# Tuning a minibinder against FlgA

The target is the flagella basal body P-ring formation protein FlgA C-terminal domain-containing protein from Listeria booriae.

Target sequence: MNIIKKGGVVRAKKPIILLKRNGISISYAAGTKFKVEKIMNSNILKVKPLGEDVFGTLRVENLEVIR

Starting binder: SLERFKALLAKNFTVKKSKDGPDTYEVYNKDGDFVVKLTVDLKFGNAFFDAAPGVKAKDLKEVHAAVLKTFEEVLPPDVLKPGLHFSVVLPENQ

This is the structural model for those sequences.
Amino acid sequence: MNIIKKGGVVRAKKPIILLKRNGISISYAAGTKFKVEKIMNSNILKVKPLGEDVFGTLRVENLEVIR
Amino acid sequence: SLERFKALLAKNFTVKKSKDGPDTYEVYNKDGDFVVKLTVDLKFGNAFFDAAPGVKAKDLKEVHAAVLKTFEEVLPPDVLKPGLHFSVVLPENQ
């Protein structure tokens, strides 16, 4: 059974766009892997794409646990 | 406050409360096209966008700008932290 944990890896079920406050957007395809940086609550994770120094918040319902 | 948030969005969009959650809204453009389902998290200063199929980039950009401006007006500075990003989930085109 895979559970969501800090340091774990999740995968986007759908394409994701991260919108920065300055209006810059960063696109990620479905299947993109993210590291879980923080569990903010039962439904919201702070994540970072693997190998990138960009952070965002995603809802658990849009993610699939890998490890 | 959510009422202030809704009022600012309503300048350019039709905003309807979604039955999917207490802080969730359906946003339509002036032509009546569905743009996004928007979930607002005032506690963390986050917004989550579930985009309509075929959403126009202009509409998404405008909703994003309005949401950001509204958060800047209604949230305390210590809640609206630098480095947080709003997220958009696009429908899978299959």

All structures and binding changes here come from computational predictions, not measurements.

## Round 1: N46→V

Q: Could N46→V give the binder a tighter hold on the target?

A: Yes, a tighter hold is predicted. On binder strand 4, asparagine rests against target T57, while valine also reaches target M40. A nonpolar side chain plausibly suits that methionine better. This variant becomes the incumbent, the design on which further changes are made.

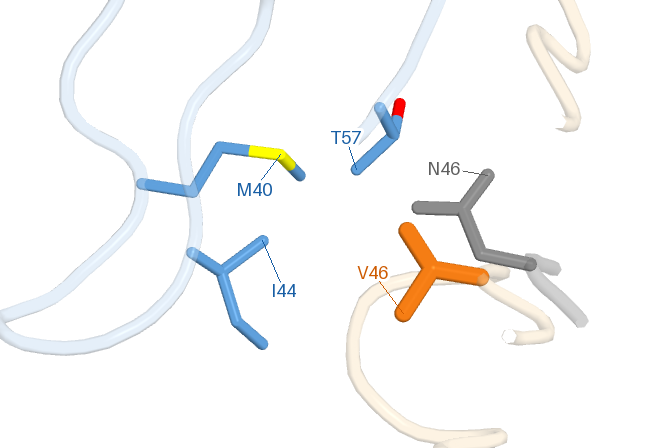
N46→V, with the old side chain gray, the new one orange, and target M40, I44 and T57 blue. Here and below, any dashes link polar atoms that lie close in one sampled model; the description keeps to bonds found in a majority of the models.

## Round 2: E72→H + L80→M + S87→D

Q: In the model, does E72→H + L80→M + S87→D tighten or loosen the complex?

A: It loosens the modelled complex. On binder helix 2, H72 gives up glutamate's salt bridge to target R21. That loss may outweigh M80 settling against R21 and D87 pairing with target R59, though no change is isolated.

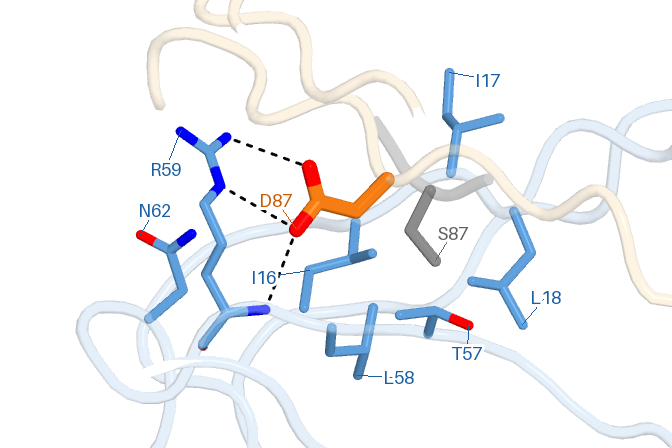
S87→D beside target T57, L58 and R59.

## Round 3: F44→N + F86→I + S87→V

Q: What's the likely effect of F44→N + F86→I + S87→V?

A: Likely a loss in binding. Binder positions 44 and 86 still touch target M40 and L19, respectively, but without aromatic rings. On binder strand 5, V87 trades a hydrogen bond to the target's T57 backbone for contact with its L18. Any of these could contribute.

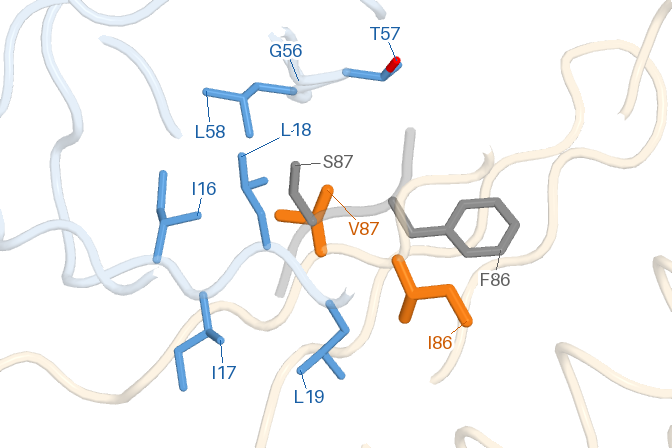
F86→I + S87→V near target L18, L19, T57 and L58.

## Round 4: L68→R + L90→I + E92→P

Q: Could L68→R + L90→I + E92→P strengthen the binder's hold?

A: No, the predicted hold is far looser. On binder helix 2, R68 brings positive charge beside target R21, probably repelling it. In the binder's tail, I90 keeps its backbone bond to target P15 but loses leucine's packing against P15 and I17.

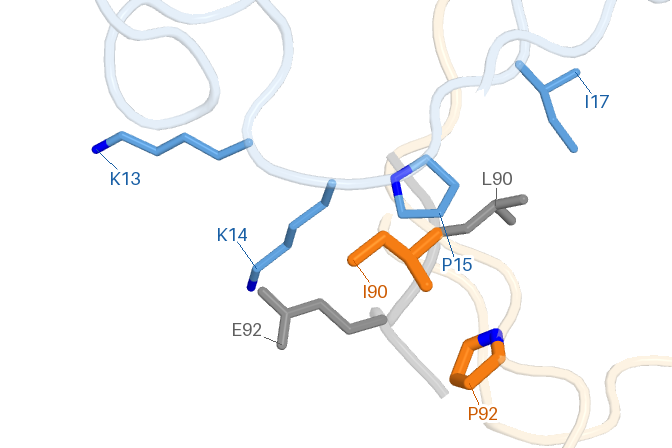
L90→I + E92→P near target K14, P15 and I17.

## Round 5: E73→K + H85→S

Q: Does E73→K + H85→S tighten or loosen the modelled complex?

A: It greatly tightens the modelled complex. On binder strand 5, H85 lies against target K46, F55 and G56 and bonds to T57 through its backbone. Serine instead uses its hydroxyl to hydrogen-bond with T57, which may seat the strand better. Binder D41 and F49 also gain contacts with target I44 and L19, respectively. Binder position 73 has no lasting contact, but its contribution cannot be excluded. Both changes join the incumbent.

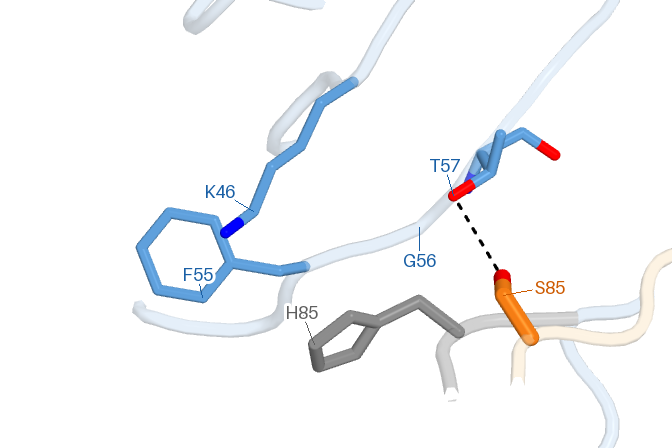
H85→S beside target K46, F55, G56 and T57.

## Round 6: F49→I + V88→I + L90→F

Q: What's the likely effect of F49→I + V88→I + L90→F?

A: Likely a large loss in binding. The original binder residues cover a nonpolar patch of target P15, I17 and L19, whereas the variant cannot be placed reliably. All three replacements are hydrophobic, suggesting that shape matters too.

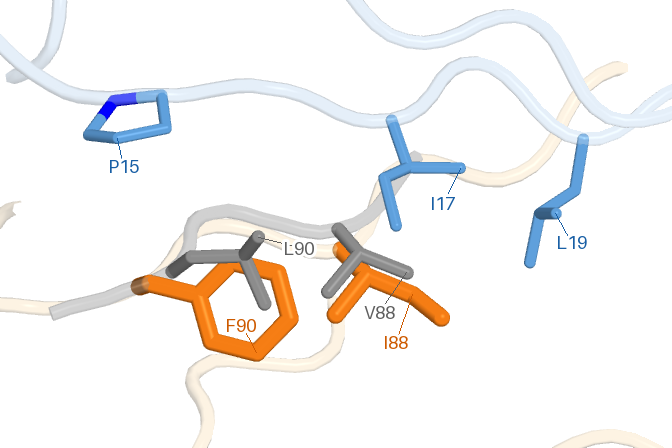
V88→I + L90→F with target P15, I17 and L19.

## Round 7: L90→A + E92→A

Q: Could L90→A + E92→A give a tighter hold?

A: No, a much looser hold is expected, and no dependable bound arrangement emerges. Binder E92 only grazes the target, so losing L90's reach to target P15 and I17 seems the likelier cause.

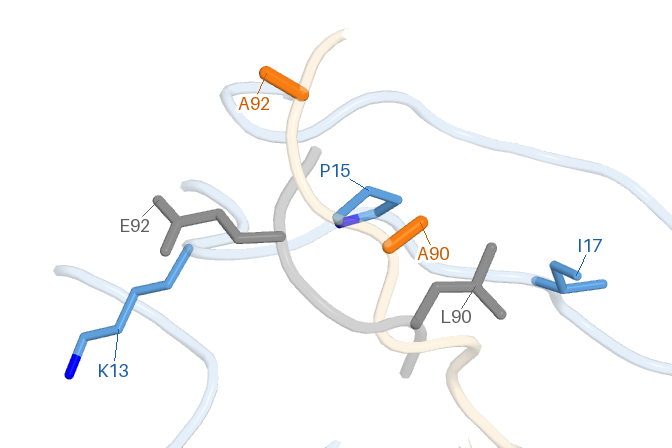
L90→A + E92→A overlaid on the incumbent's pose, with target K13, P15 and I17.

## Round 8: S1→D + K6→E + S85→N

Q: In the model, does S1→D + K6→E + S85→N tighten or loosen the complex?

A: It sharply loosens the computed complex. Binder N85 meets target L19, K20 and the F55 backbone, giving up serine's hydrogen bonds to target T57. That exchange may be costly, although the binder's added negative charges, outside the interface, could also matter.

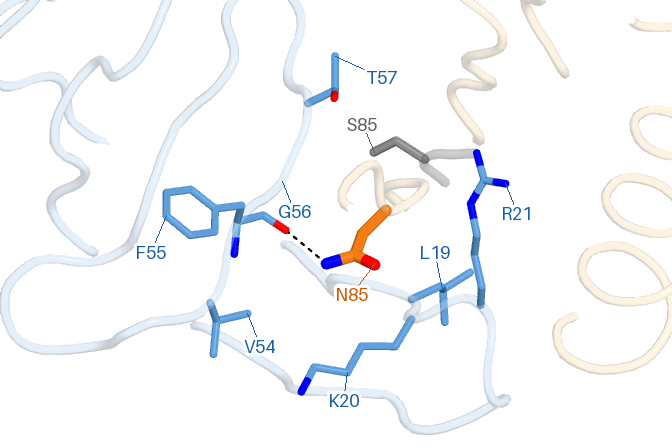
S85→N among target L19, K20, F55 and T57.

## Round 9: F48→M + V88→A

Q: What's the likely effect of F48→M + V88→A?

A: Likely a steep loss in binding. Binder A88 keeps the backbone bond to target I17 but loses valine's packing against I17 and L19, probably leaving a gap. Binder M48 retains phenylalanine's partners, though its flexible chain may fit them less well.

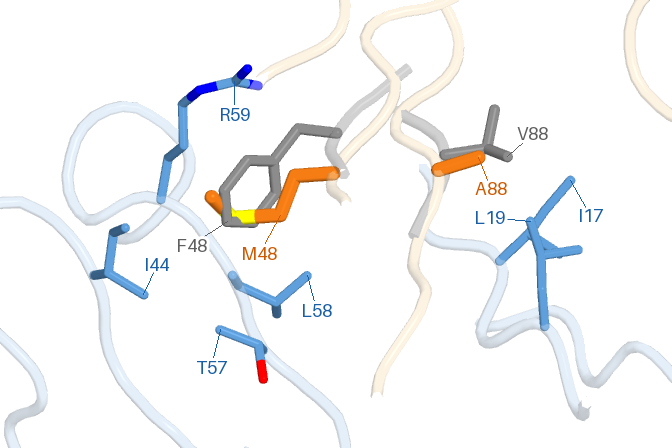
F48→M + V88→A with target I17, L19, I44 and R59.

## Round 10: L84→P

Q: Could L84→P tighten the binder's hold?

A: No, the modelled hold is looser. Proline touches target R21, whereas leucine has no lasting partner, so contacts don't explain the loss. Its rigid ring might strain the binder loop entering strand 5.

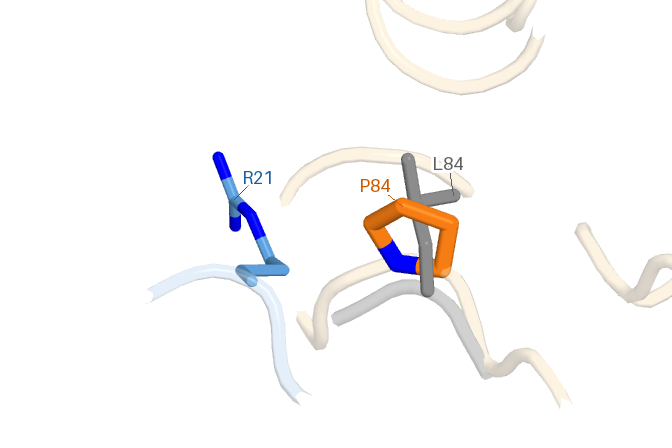
L84→P beside target R21.

## Round 11: K6→S

Q: Does K6→S tighten or loosen the computed complex?

A: Neither; the modelled complex is essentially unchanged. This site on binder helix 1 stays out of the interface with either residue. The incumbent keeps K6.

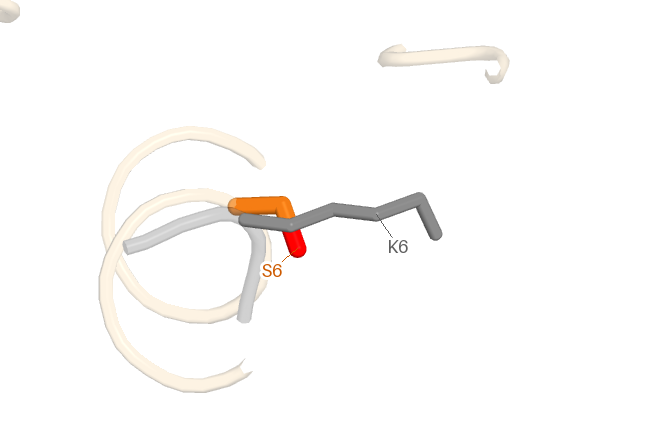
K6→S, with no target residue near enough to draw.

## Round 12: F44→Y + D50→K

Q: What's the likely effect of F44→Y + D50→K?

A: Likely a large drop in binding. Reversing the charge at position 50, on binder strand 4, removes a salt bridge to target R59 and puts lysine near target K14. This plausibly outweighs binder Y44's new hydrogen bond to the target's M40 backbone.

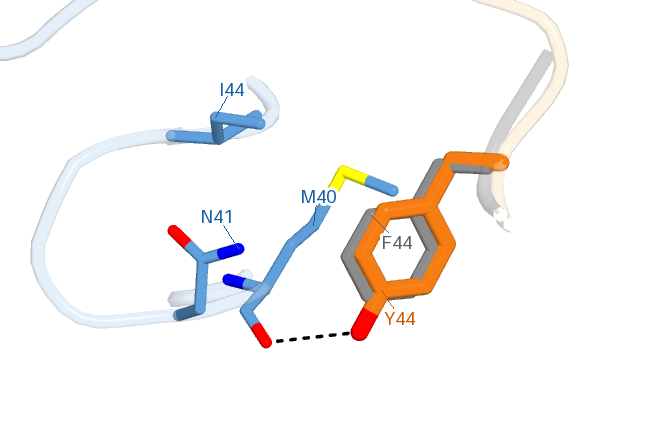
F44→Y beside target M40, N41 and I44.

## Round 13: T39→D

Q: Could T39→D give the binder a firmer hold?

A: No, the computed hold is far looser. On binder strand 3, threonine only brushes target R59, while aspartate forms a salt bridge with it. That contact doesn't explain the loss; perhaps a second acid near binder D50 is unfavorable.

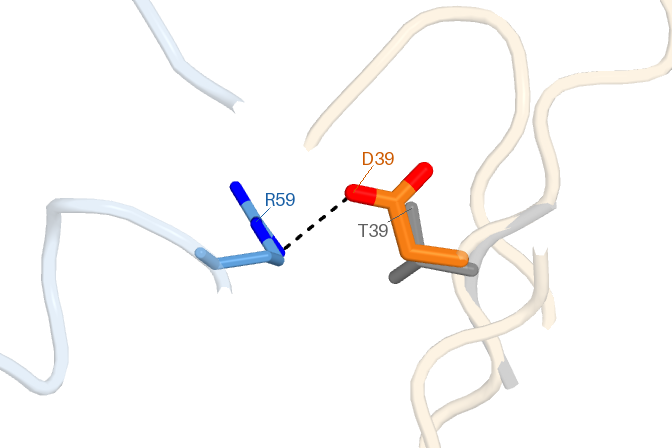
T39→D beside target R59.

## Round 14: L90→Q + E92→D

Q: In the model, does L90→Q + E92→D tighten or loosen the complex?

A: It greatly loosens the predicted complex. Binder Q90 keeps its backbone bond and still touches target I17, but no longer lies against target P15. A polar amide probably suits this patch poorly. Binder position 92 remains peripheral.

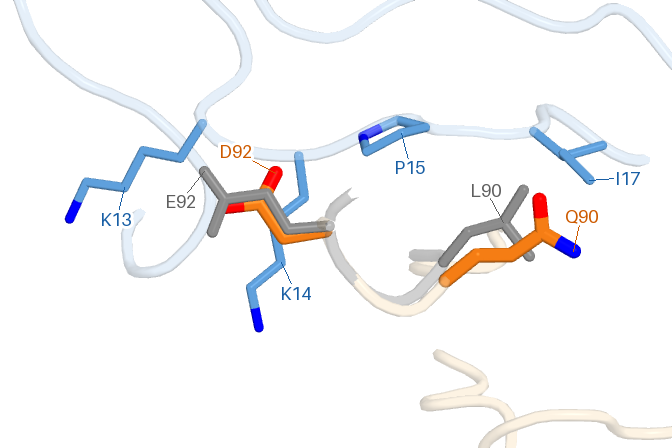
L90→Q + E92→D near target K14, P15 and I17.

## Round 15: F13→L + K17→P + D41→N

Q: What's the likely effect of F13→L + K17→P + D41→N?

A: Likely a gain in binding. Position 41 on binder strand 3 stays against target I44, where a neutral amide may be more welcome than a charge. Binder F44 gains contacts with target N41 and I44. Binder L13 and P17 lie outside the interface but could act through the fold. All three changes join the incumbent.

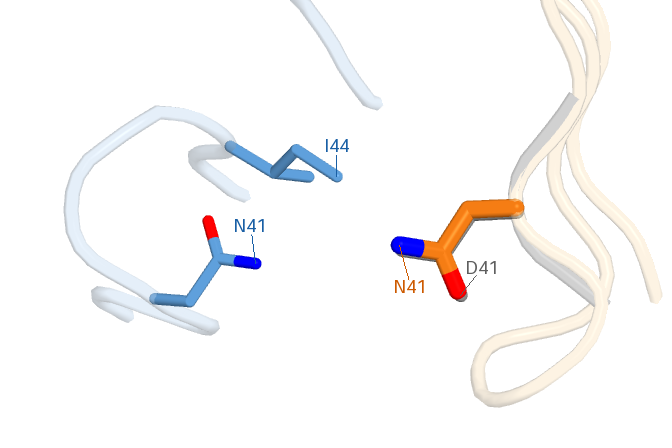
Binder D41→N beside target N41 and I44.

## Round 16: S85→L + F86→W

Q: Could S85→L + F86→W give a tighter hold?

A: No, the predicted hold stays similar. Binder L85 replaces serine's hydroxyl bonds with backbone bonds and broad packing, including against target L18, V54 and F55. Binder W86 leans on target R21 rather than L19. Gains and losses may cancel, and the incumbent stays.

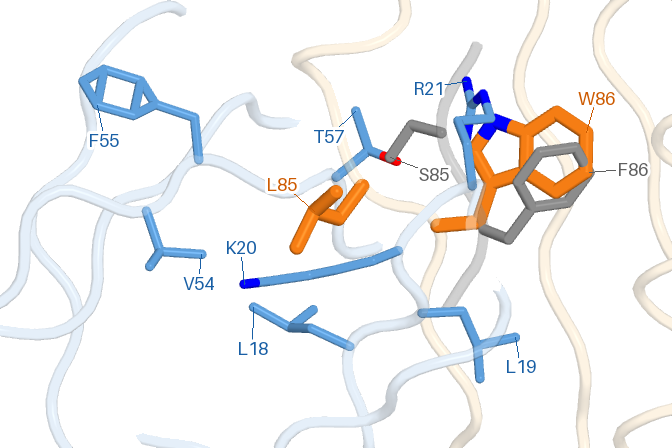
S85→L + F86→W among target L19, R21, F55 and T57.

## Round 17: L60→I + L90→R

Q: Does L60→I + L90→R tighten or loosen the modelled complex?

A: It loosens the modelled complex. Binder R90 loses the backbone bond to target P15 and only skims the patch leucine covers. This seems the likelier cause, since position 60 on binder helix 2 makes little contact either way.

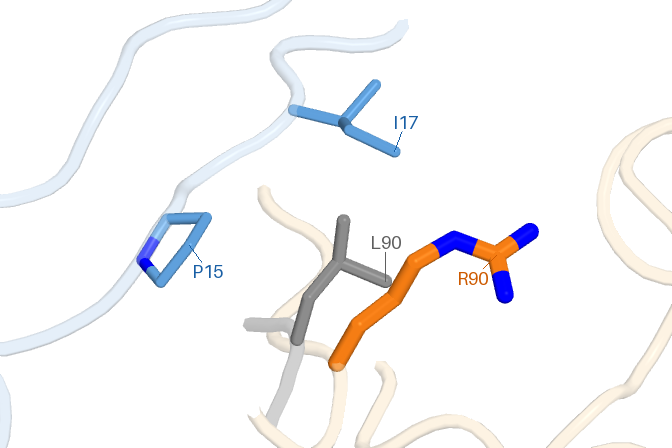
L90→R beside target P15 and I17.

## What the target wants

The best design comes from round 15 and carries F13→L + K17→P + D41→N + N46→V + E73→K + H85→S. It is predicted to bind far better than the starting binder.

Final binder: SLERFKALLAKNLTVKPSKDGPDTYEVYNKDGDFVVKLTVNLKFGVAFFDAAPGVKAKDLKEVHAAVLKTFEKVLPPDVLKPGLSFSVVLPENQ

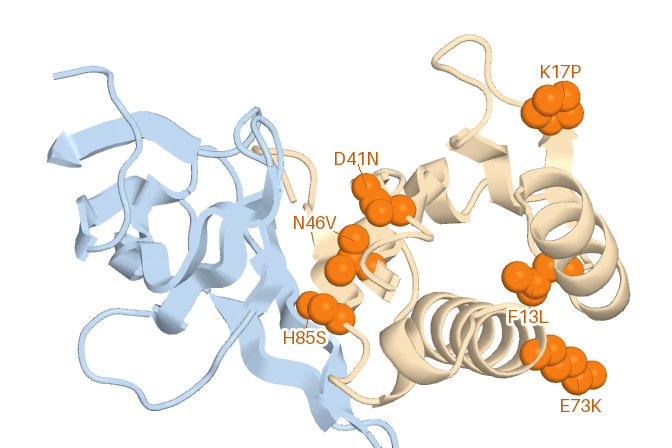
The final complex, with the target pale blue, the binder pale orange and changed side chains as orange spheres.

The predictions favor a binder that pairs its backbone with the target's: binder F86, V88 and L90 bond to target L19, I17 and P15, respectively, and cover them with nonpolar side chains. Every variant replacing L90 fares worse, though each carries other changes. Binder S85 and S87 offer hydroxyls to target T57, but position 85 need not be small, since leucine is tolerated alongside W86.

On binder strand 4, the favored design places nonpolar V46 against target T57, aromatic F48 across target I44 and T57 to R59, and acidic D50 opposite R59. Nearby, the binder's neutral N41 and aromatic F44 cover target I44, with F44 also reaching M40.

The predictions argue against positive charges near target R21 or K14, aspartate at binder position 39, proline at 84, and shrinking or reshaping the nonpolar side chains at 88 and 90.